Client: The target is the ribbon-helix-helix protein CopG domain-containing protein from Paracoccaceae, with this sequence: MQKGSIFLMKKFSVALPDELYDAVTERAALEGINISDVVRDTLAREFAFKPHRTIGEVAMEAIRAGATNQQTLAHVHKLFPDSNASAASIAWYRMTLRKEGEAVPTDREAKVAAKWP

The starting design is a 65-residue minibinder: SEDESEELRALLRKILDKYLYPELAHEFKDRESYQAAVAEIIEKASREDLEELAEELAEEFDFEE

This is the structural model for those sequences.
Amino acid sequence: MQKGSIFLMKKFSVALPDELYDAVTERAALEGINISDVVRDTLAREFAFKPHRTIGEVAMEAIRAGATNQQTLAHVHKLFPDSNASAASIAWYRMTLRKEGEAVPTDREAKVAAKWP
Amino acid sequence: SEDESEELRALLRKILDKYLYPELAHEFKDRESYQAAVAEIIEKASREDLEELAEELAEEFDFEE
Repeated sequence: MQKGSIFLMKKFSVALPDELYDAVTERAALEGINISDVVRDTLAREFAFKPHRTIGEVAMEAIRAGATNQQTLAHVHKLFPDSNASAASIAWYRMTLRKEGEAVPTDREAKVAAKWP
Repeated sequence: SEDESEELRALLRKILDKYLYPELAHEFKDRESYQAAVAEIIEKASREDLEELAEELAEEFDFEE
């Protein structure tokens, strides 16, 4: 949870070419949602917007960026200082990503590559 | 060897179930779903991945071999 933050929604208007407007409208009808929901979801996906980050999400992001288990753990504890996560938890997240087929390095490979800033 | 790999998998499944669950409980609906995830990841993991996990578990926990 982000430090008790409040979502403040901003509004803006944009003109769309007819073909794009029709496509957005068609998806909204197909999914049974509002046109604004289609636009919001599309923008969120394009910008990889995630309103909340969990320990696992933070760990896996660092692993994908090339962090070792120790570097990932330090990063997690920095953002979640009360976490009971250990390097073993980080190894679990790494294995989860690798089991799913993601091309993330092993801890040994991460130590050699030294990519984490 | 295949025998060593099977022994390692059996050990890790037991240790993950017994010792790591408290750190990962927030990721799972219940203990049974965690146990299913443990079985899957252990079955699918390469030997290199299992060895790295074992090293981290050994450093973190005191367990029987």

Where do they meet?

Consultant: At a mostly helical site. Target Trp92 and Met95 offer a nonpolar surface to the binder's helices. Target Asn84 to Ser89 lie along one edge, and Arg98, Lys99 and Thr106 to Glu109 form a largely charged flank. The structures and binding effects, however plausible, are computed rather than measured.

Client: Taking that design as the incumbent, should L20I+E23Y+F28Y+L57V be avoided?

Consultant: Yes, predicted binding drops sharply. Binder Tyr23 loses the hydrogen bonds Glu23 makes to target Ser86 and Ser89, while the beta-branched Ile20 and Val57 only graze target Ala88. Binder Tyr28 gains a hydrogen bond to target Trp92, apparently too little compensation. No single replacement can be blamed.

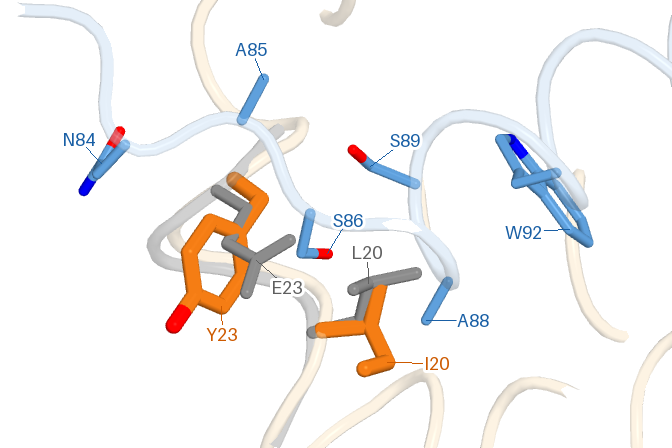
E23Y and L20I near target Asn84, Ser86, Ala88 and Ser89, with old side chains gray, new ones orange and target residues blue. The close-ups each come from a single predicted structure, whose polar contacts are dashed; the text counts only contacts that most of the models share.

Client: Is D49K expected to improve binding, or is it a liability?

Consultant: It's a serious predicted liability, leaving no reliable bound arrangement. Binder Asp49, in helix 3, forms a salt bridge with target Arg98. Lysine probably turns that attraction into repulsion.

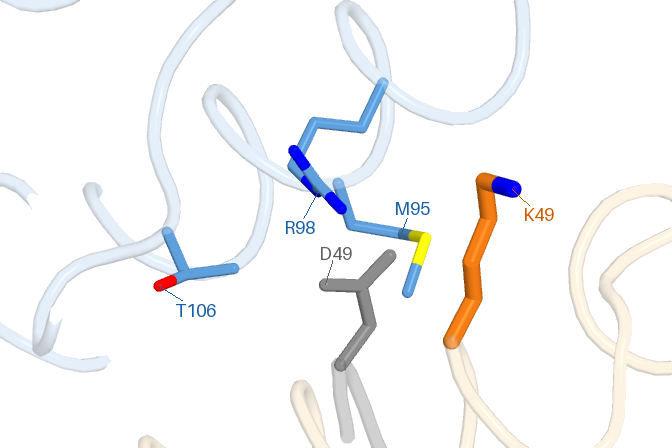
D49K beside target Met95, Arg98 and Thr106.

Client: Does the L24F variant lose predicted affinity for the target?

Consultant: Yes, much of the predicted affinity is lost. Binder Leu24, in helix 1, rests against target Trp92 and Tyr93. Phenylalanine keeps both and reaches target Ser89, but binder Pro22 and Glu23 lose hydrogen bonds to the target's Asn84 to Ser86 loop. The ring may nudge its neighbors out of place.

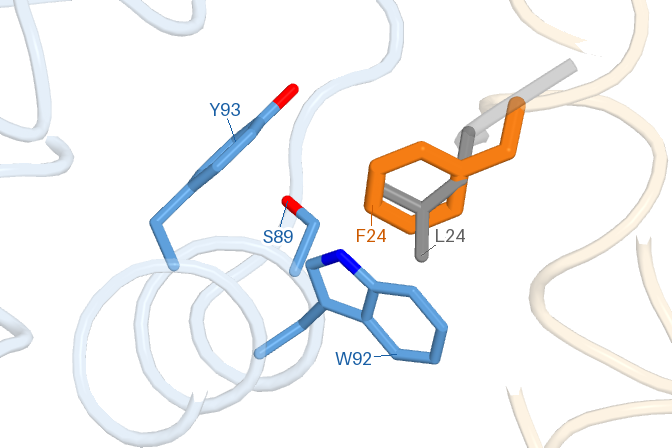
L24F with target Ser89, Trp92 and Tyr93.

Client: Is the L24Y variant predicted to be the better binder here?

Consultant: No, predicted far worse, with no dependable placement on the target. Both aromatics tried here fare badly, suggesting that the space beside target Trp92 and Tyr93 suits leucine's smaller size.

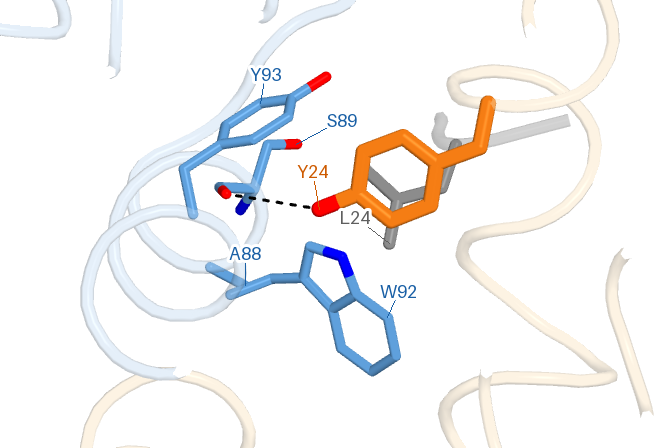
L24Y with target Ala88, Ser89, Trp92 and Tyr93.

Client: True or false: V38F makes the binder weaker in the predictions.

Consultant: True, it is predicted to be much weaker. Like valine, this helix 2 phenylalanine touches target Trp92. Other contacts shuffle: binder Ala37 leaves that tryptophan, Leu20 reaches it, and Pro22 loses its hydrogen bond to target Asn84. Crowding is plausible, though the contacts hardly explain so large a drop.

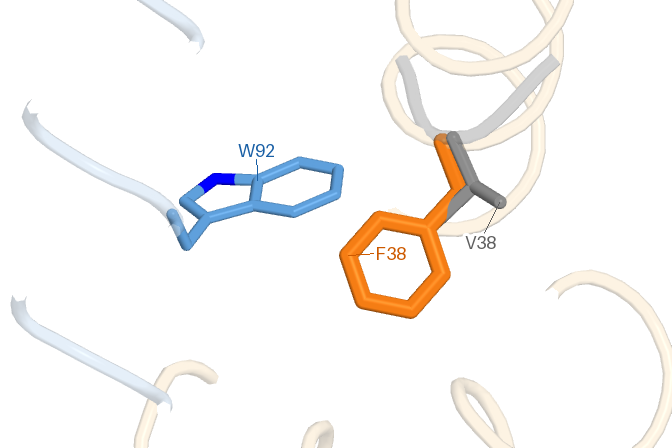
V38F next to target Trp92.

Client: Should L16Y+Y34R+V38L+I41M be avoided?

Consultant: Yes, predicted binding falls steeply, and no convincing complex emerges. All the original side chains touch target Trp92. Reshaping them together, while adding a charge, probably spoils their shared nonpolar surface.

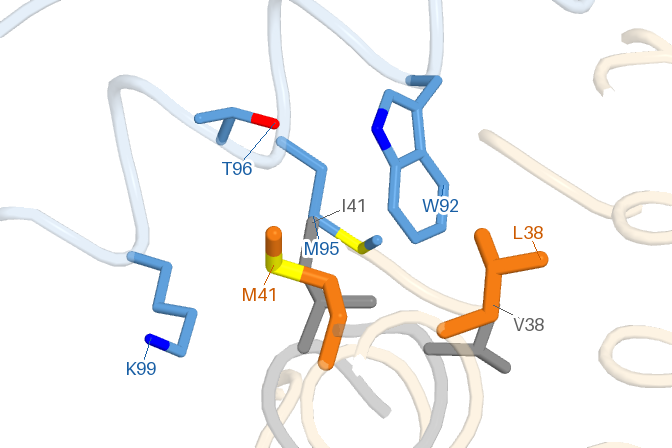
I41M and V38L near target Trp92, Met95, Thr96 and Lys99.

Client: Is E27V+E52Y+E56T+E60Y expected to help binding, or is it a liability?

Consultant: It's a predicted liability. Binder Val27 cannot keep Glu27's hydrogen bond to target Tyr93, and Thr56 loses Glu56's to target Asn69. Binder Tyr52 bonds to target Asp107 but gives up the backbone bond to Arg108, while Tyr60 moves from target Ser86 to Ala87. The lost polar links may matter, but their effects can't be separated.

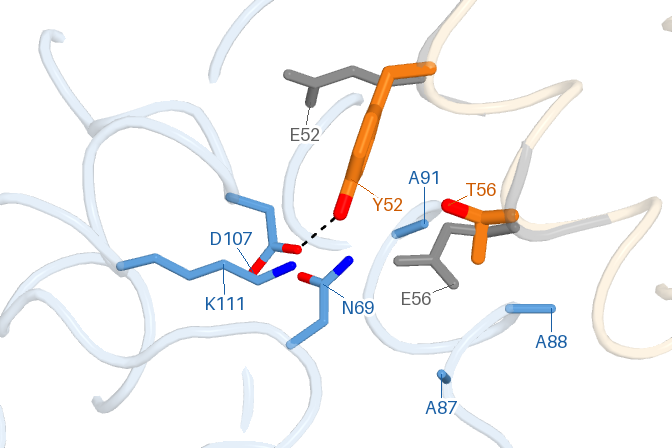
E56T and E52Y near target Asn69, Ala91 and Asp107, with the old binder overlaid on the new pose.

Client: Does the L53M variant lose predicted affinity?

Consultant: No, it gains predicted affinity and becomes the incumbent. Binder Leu53, in helix 3, touches target Ala91 and Met95. Methionine keeps both and reaches target Trp92, although binder Leu16 loses contact there. A longer, flexible, unbranched chain probably fits this nonpolar patch better. Binder Glu48 also gains a hydrogen bond to target Thr106.

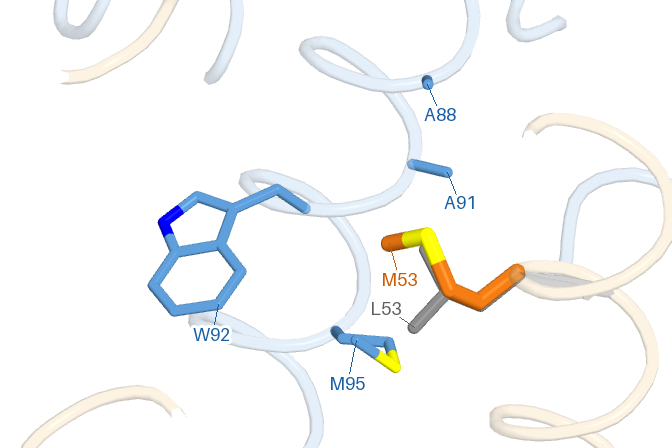
L53M among target Ala88, Ala91, Trp92 and Met95.

Client: Is the E65Q variant predicted to be the better binder?

Consultant: No, predicted comparable, so the L53M incumbent stays. Neither side chain at the binder's C-terminus makes lasting contact with the target, so removing the charge presumably matters little.

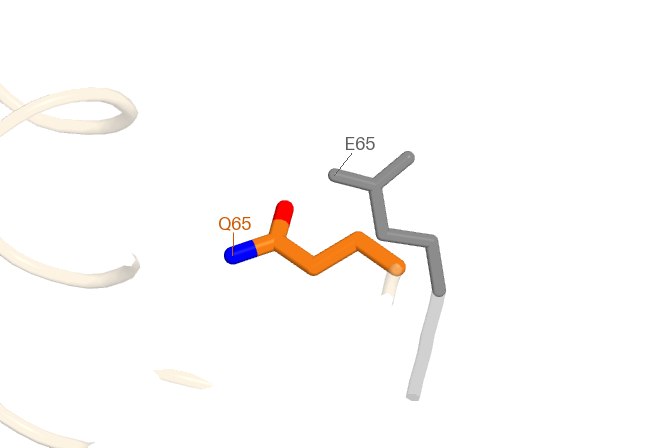
E65Q, with no target residue near enough to be drawn.

Client: True or false: E40D+I41K+A45I+E52L weakens modelled binding.

Consultant: True, modelled binding becomes much weaker, and the pose shifts. The shorter binder Asp40 loses the salt bridge to target Lys99, and Leu52 loses the hydrogen bonds to the backbone of target Asp107 and Arg108. Binder Lys41 brings a positive charge beside target Trp92, Met95 and Lys99, probably a poor match. Binder Ile45 adds packing on the latter two, seemingly not enough.

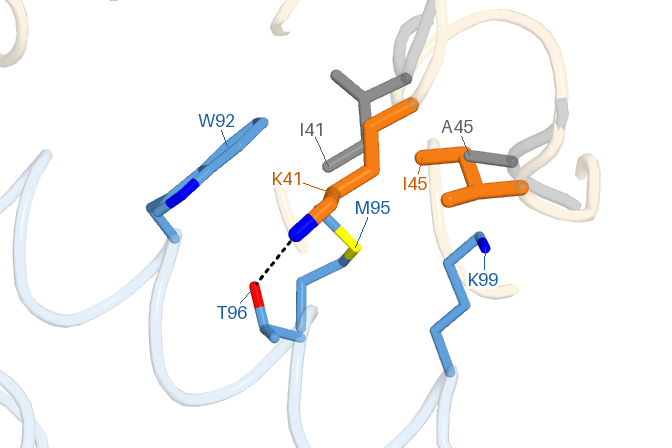
I41K and A45I near target Trp92, Met95 and Lys99, with the old binder overlaid on the new pose.

Client: Should F28W be avoided?

Consultant: Not necessarily; it's predicted to be neutral, and the incumbent stays. In this binder loop, tryptophan only brushes target Trp92, where phenylalanine rests against it. Binder Leu16 and Leu20 pick up contact with Trp92 as Met53 loses it, so gains and losses may cancel.

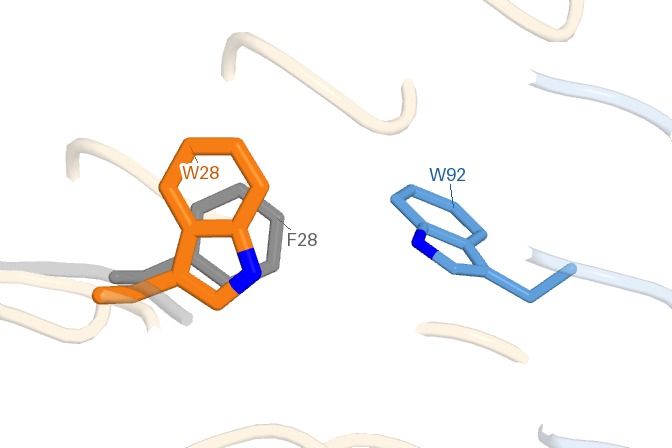
F28W beside target Trp92.

Client: Is E60N expected to improve binding, or is it a liability?

Consultant: It improves predicted binding and joins L53M in the incumbent. In helix 3, asparagine touches target Ser86 just as glutamate does. Binder Leu16 regains target Trp92 and Ala45 settles against target Met95, while other contacts lapse. Shedding a charge with no salt-bridge partner may help, but the contacts give no clear explanation.

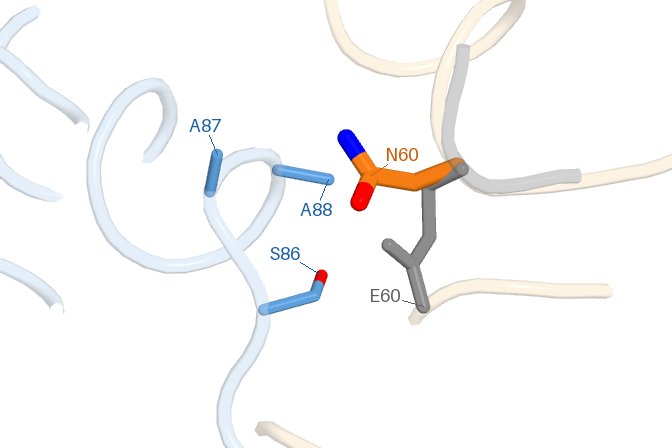
E60N near target Ser86, Ala87 and Ala88.

Client: Does the E56L variant lose predicted affinity?

Consultant: Yes, predicted affinity is lost. Binder Glu56 hydrogen-bonds to target Asn69 and lies against Ala87 and Ala91. Leucine cannot form that bond and only skims those residues. Glutamate's reach and polarity seem to outweigh its closeness to the like-charged target Asp107.

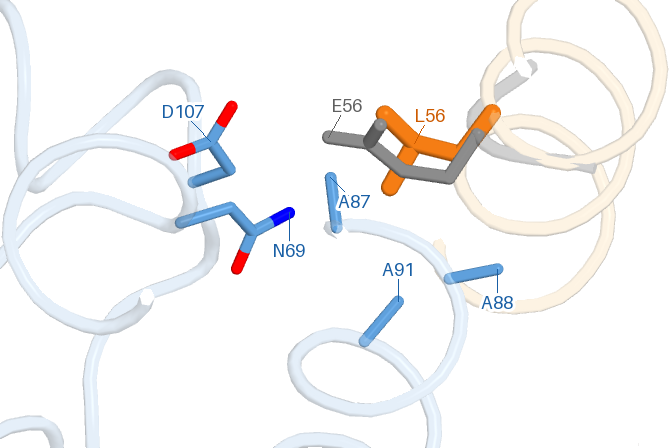
E56L with target Asn69, Ala87, Ala91 and Asp107.

Client: Is the L11M+I41V+K44G+F63Y variant predicted to be the better binder?

Consultant: Yes, predicted better, and all these replacements enter the incumbent. Binder Val41 keeps target Trp92 and Met95 but releases Thr96 and Lys99, and Gly44 removes a positive charge beside that lysine. Binder Ile42 now reaches target Met95, while Phe28, Tyr34 and Ala37 leave target Trp92. Smaller side chains may let helix 2 reseat. Binder Met11 and Tyr63 make no lasting target contact, but credit belongs only to the set.

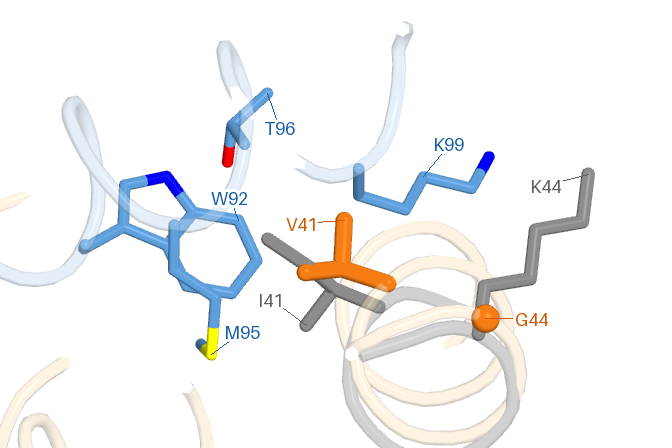
I41V and K44G near target Trp92, Met95, Thr96 and Lys99.

Client: True or false: E23R makes the binder weaker in the predictions.

Consultant: True, it is predicted to be weaker. Binder Glu23 hydrogen-bonds to target Ser89 and to both the side chain and backbone of Ser86. Arginine trades these for a bond to the backbone of target Asn84. It is longer and donates hydrogen bonds, where this spot seems to favor an acceptor.

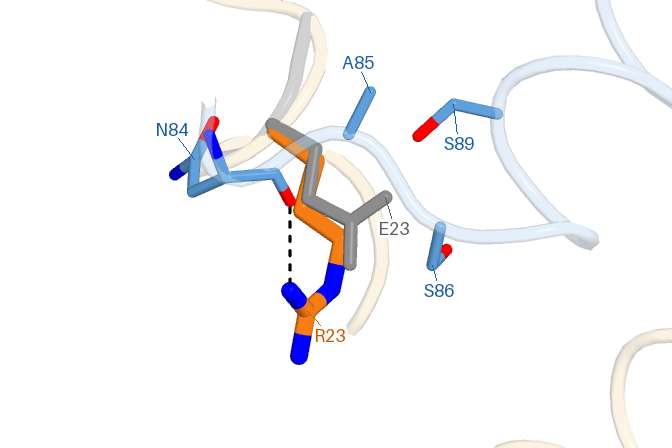
E23R with target Asn84, Ala85, Ser86 and Ser89.

Client: Should L16Y+I42V+E56D+L57V be avoided?

Consultant: Yes, predicted binding drops sharply. Binder Tyr16 gains a hydrogen bond to the backbone of target Ala88, and Asp56 keeps the one to target Asn69, though without packing there. Binder Val42 lets go of target Met95, Val57 stays marginal, and Pro22 loses its bond to target Asn84. Poorer packing may outweigh the new bond, with no one replacement isolated.

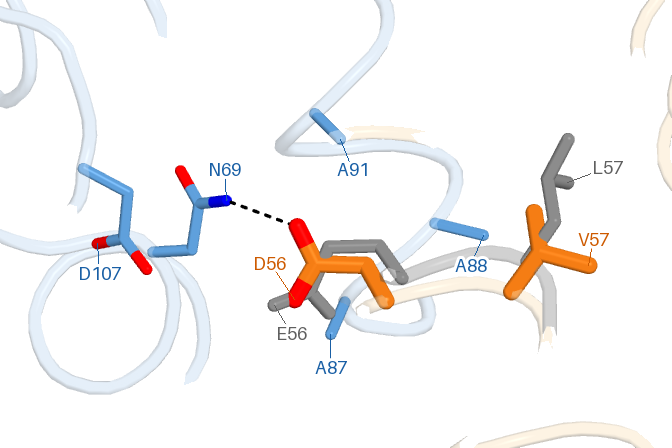
E56D and L57V near target Asn69, Ala87, Ala88 and Ala91.

Client: Is E23Q expected to improve binding, or is it a liability?

Consultant: Neither; it's predicted to be neutral, so Glu23 stays. Glutamine preserves the hydrogen bonds to target Ser86 and Ser89. Set beside arginine, this suggests that length and an accepting oxygen matter more than negative charge.

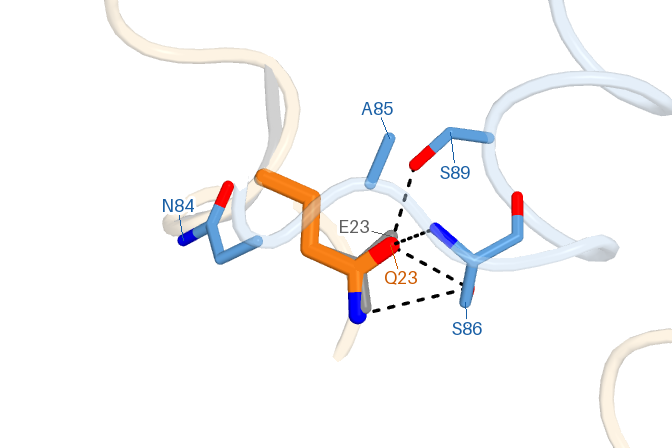
E23Q with target Asn84, Ala85, Ser86 and Ser89.

Client: Does the E23D+E48K+D49N+E56F variant lose predicted affinity?

Consultant: Yes, the predicted loss is large, and no trustworthy bound structure results. Binder Asp23 may fall short of the target serines, Asn49 cannot form a salt bridge with target Arg98, and Phe56 cannot hydrogen-bond to target Asn69 as glutamate does. Binder Lys48 removes a like-charge pairing with target Glu109, but any benefit is hidden.

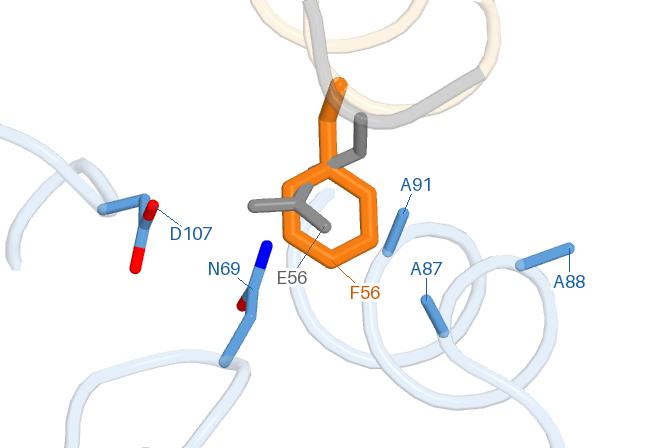
E56F near target Asn69, Ala87, Ala91 and Asp107.

Client: Which design comes out best overall?

Consultant: The incumbent carrying L11M+I41V+K44G+L53M+E60N+F63Y, predicted to bind far better than the starting design, with a confidently modelled interface. Its sequence is: SEDESEELRAMLRKILDKYLYPELAHEFKDRESYQAAVAEVIEGASREDLEEMAEELAENFDYEE

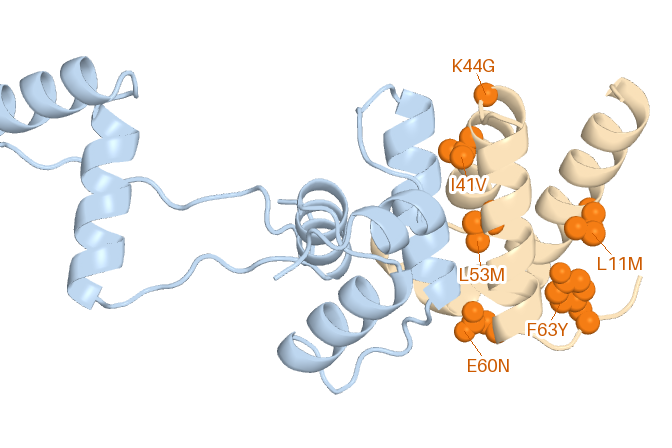
The whole final complex, with the target pale blue, the binder pale orange and side chains that differ from the start as orange spheres.

Client: So what does this target want from a binder?

Consultant: The predictions favor a snug nonpolar surface against target Trp92 and Met95: flexible methionine at binder position 53, leucine at 24 and valine at 38. Valine at 41 and glycine at 44 are favored as part of a set.

Around that center, they favor glutamate or glutamine at binder position 23 for target Ser86 and Ser89, glutamate at 56 for target Asn69, aspartate at 49 for target Arg98, and asparagine over glutamate at 60. Binder Glu27, Glu40 and Glu52 also keep polar links, though they are only replaced in combinations.

They disfavor aromatic rings at binder positions 24 and 38, positive charge at 23 and 49, and leucine at 56. Binder positions 28 and 65 tolerate conservative replacements with no predicted gain.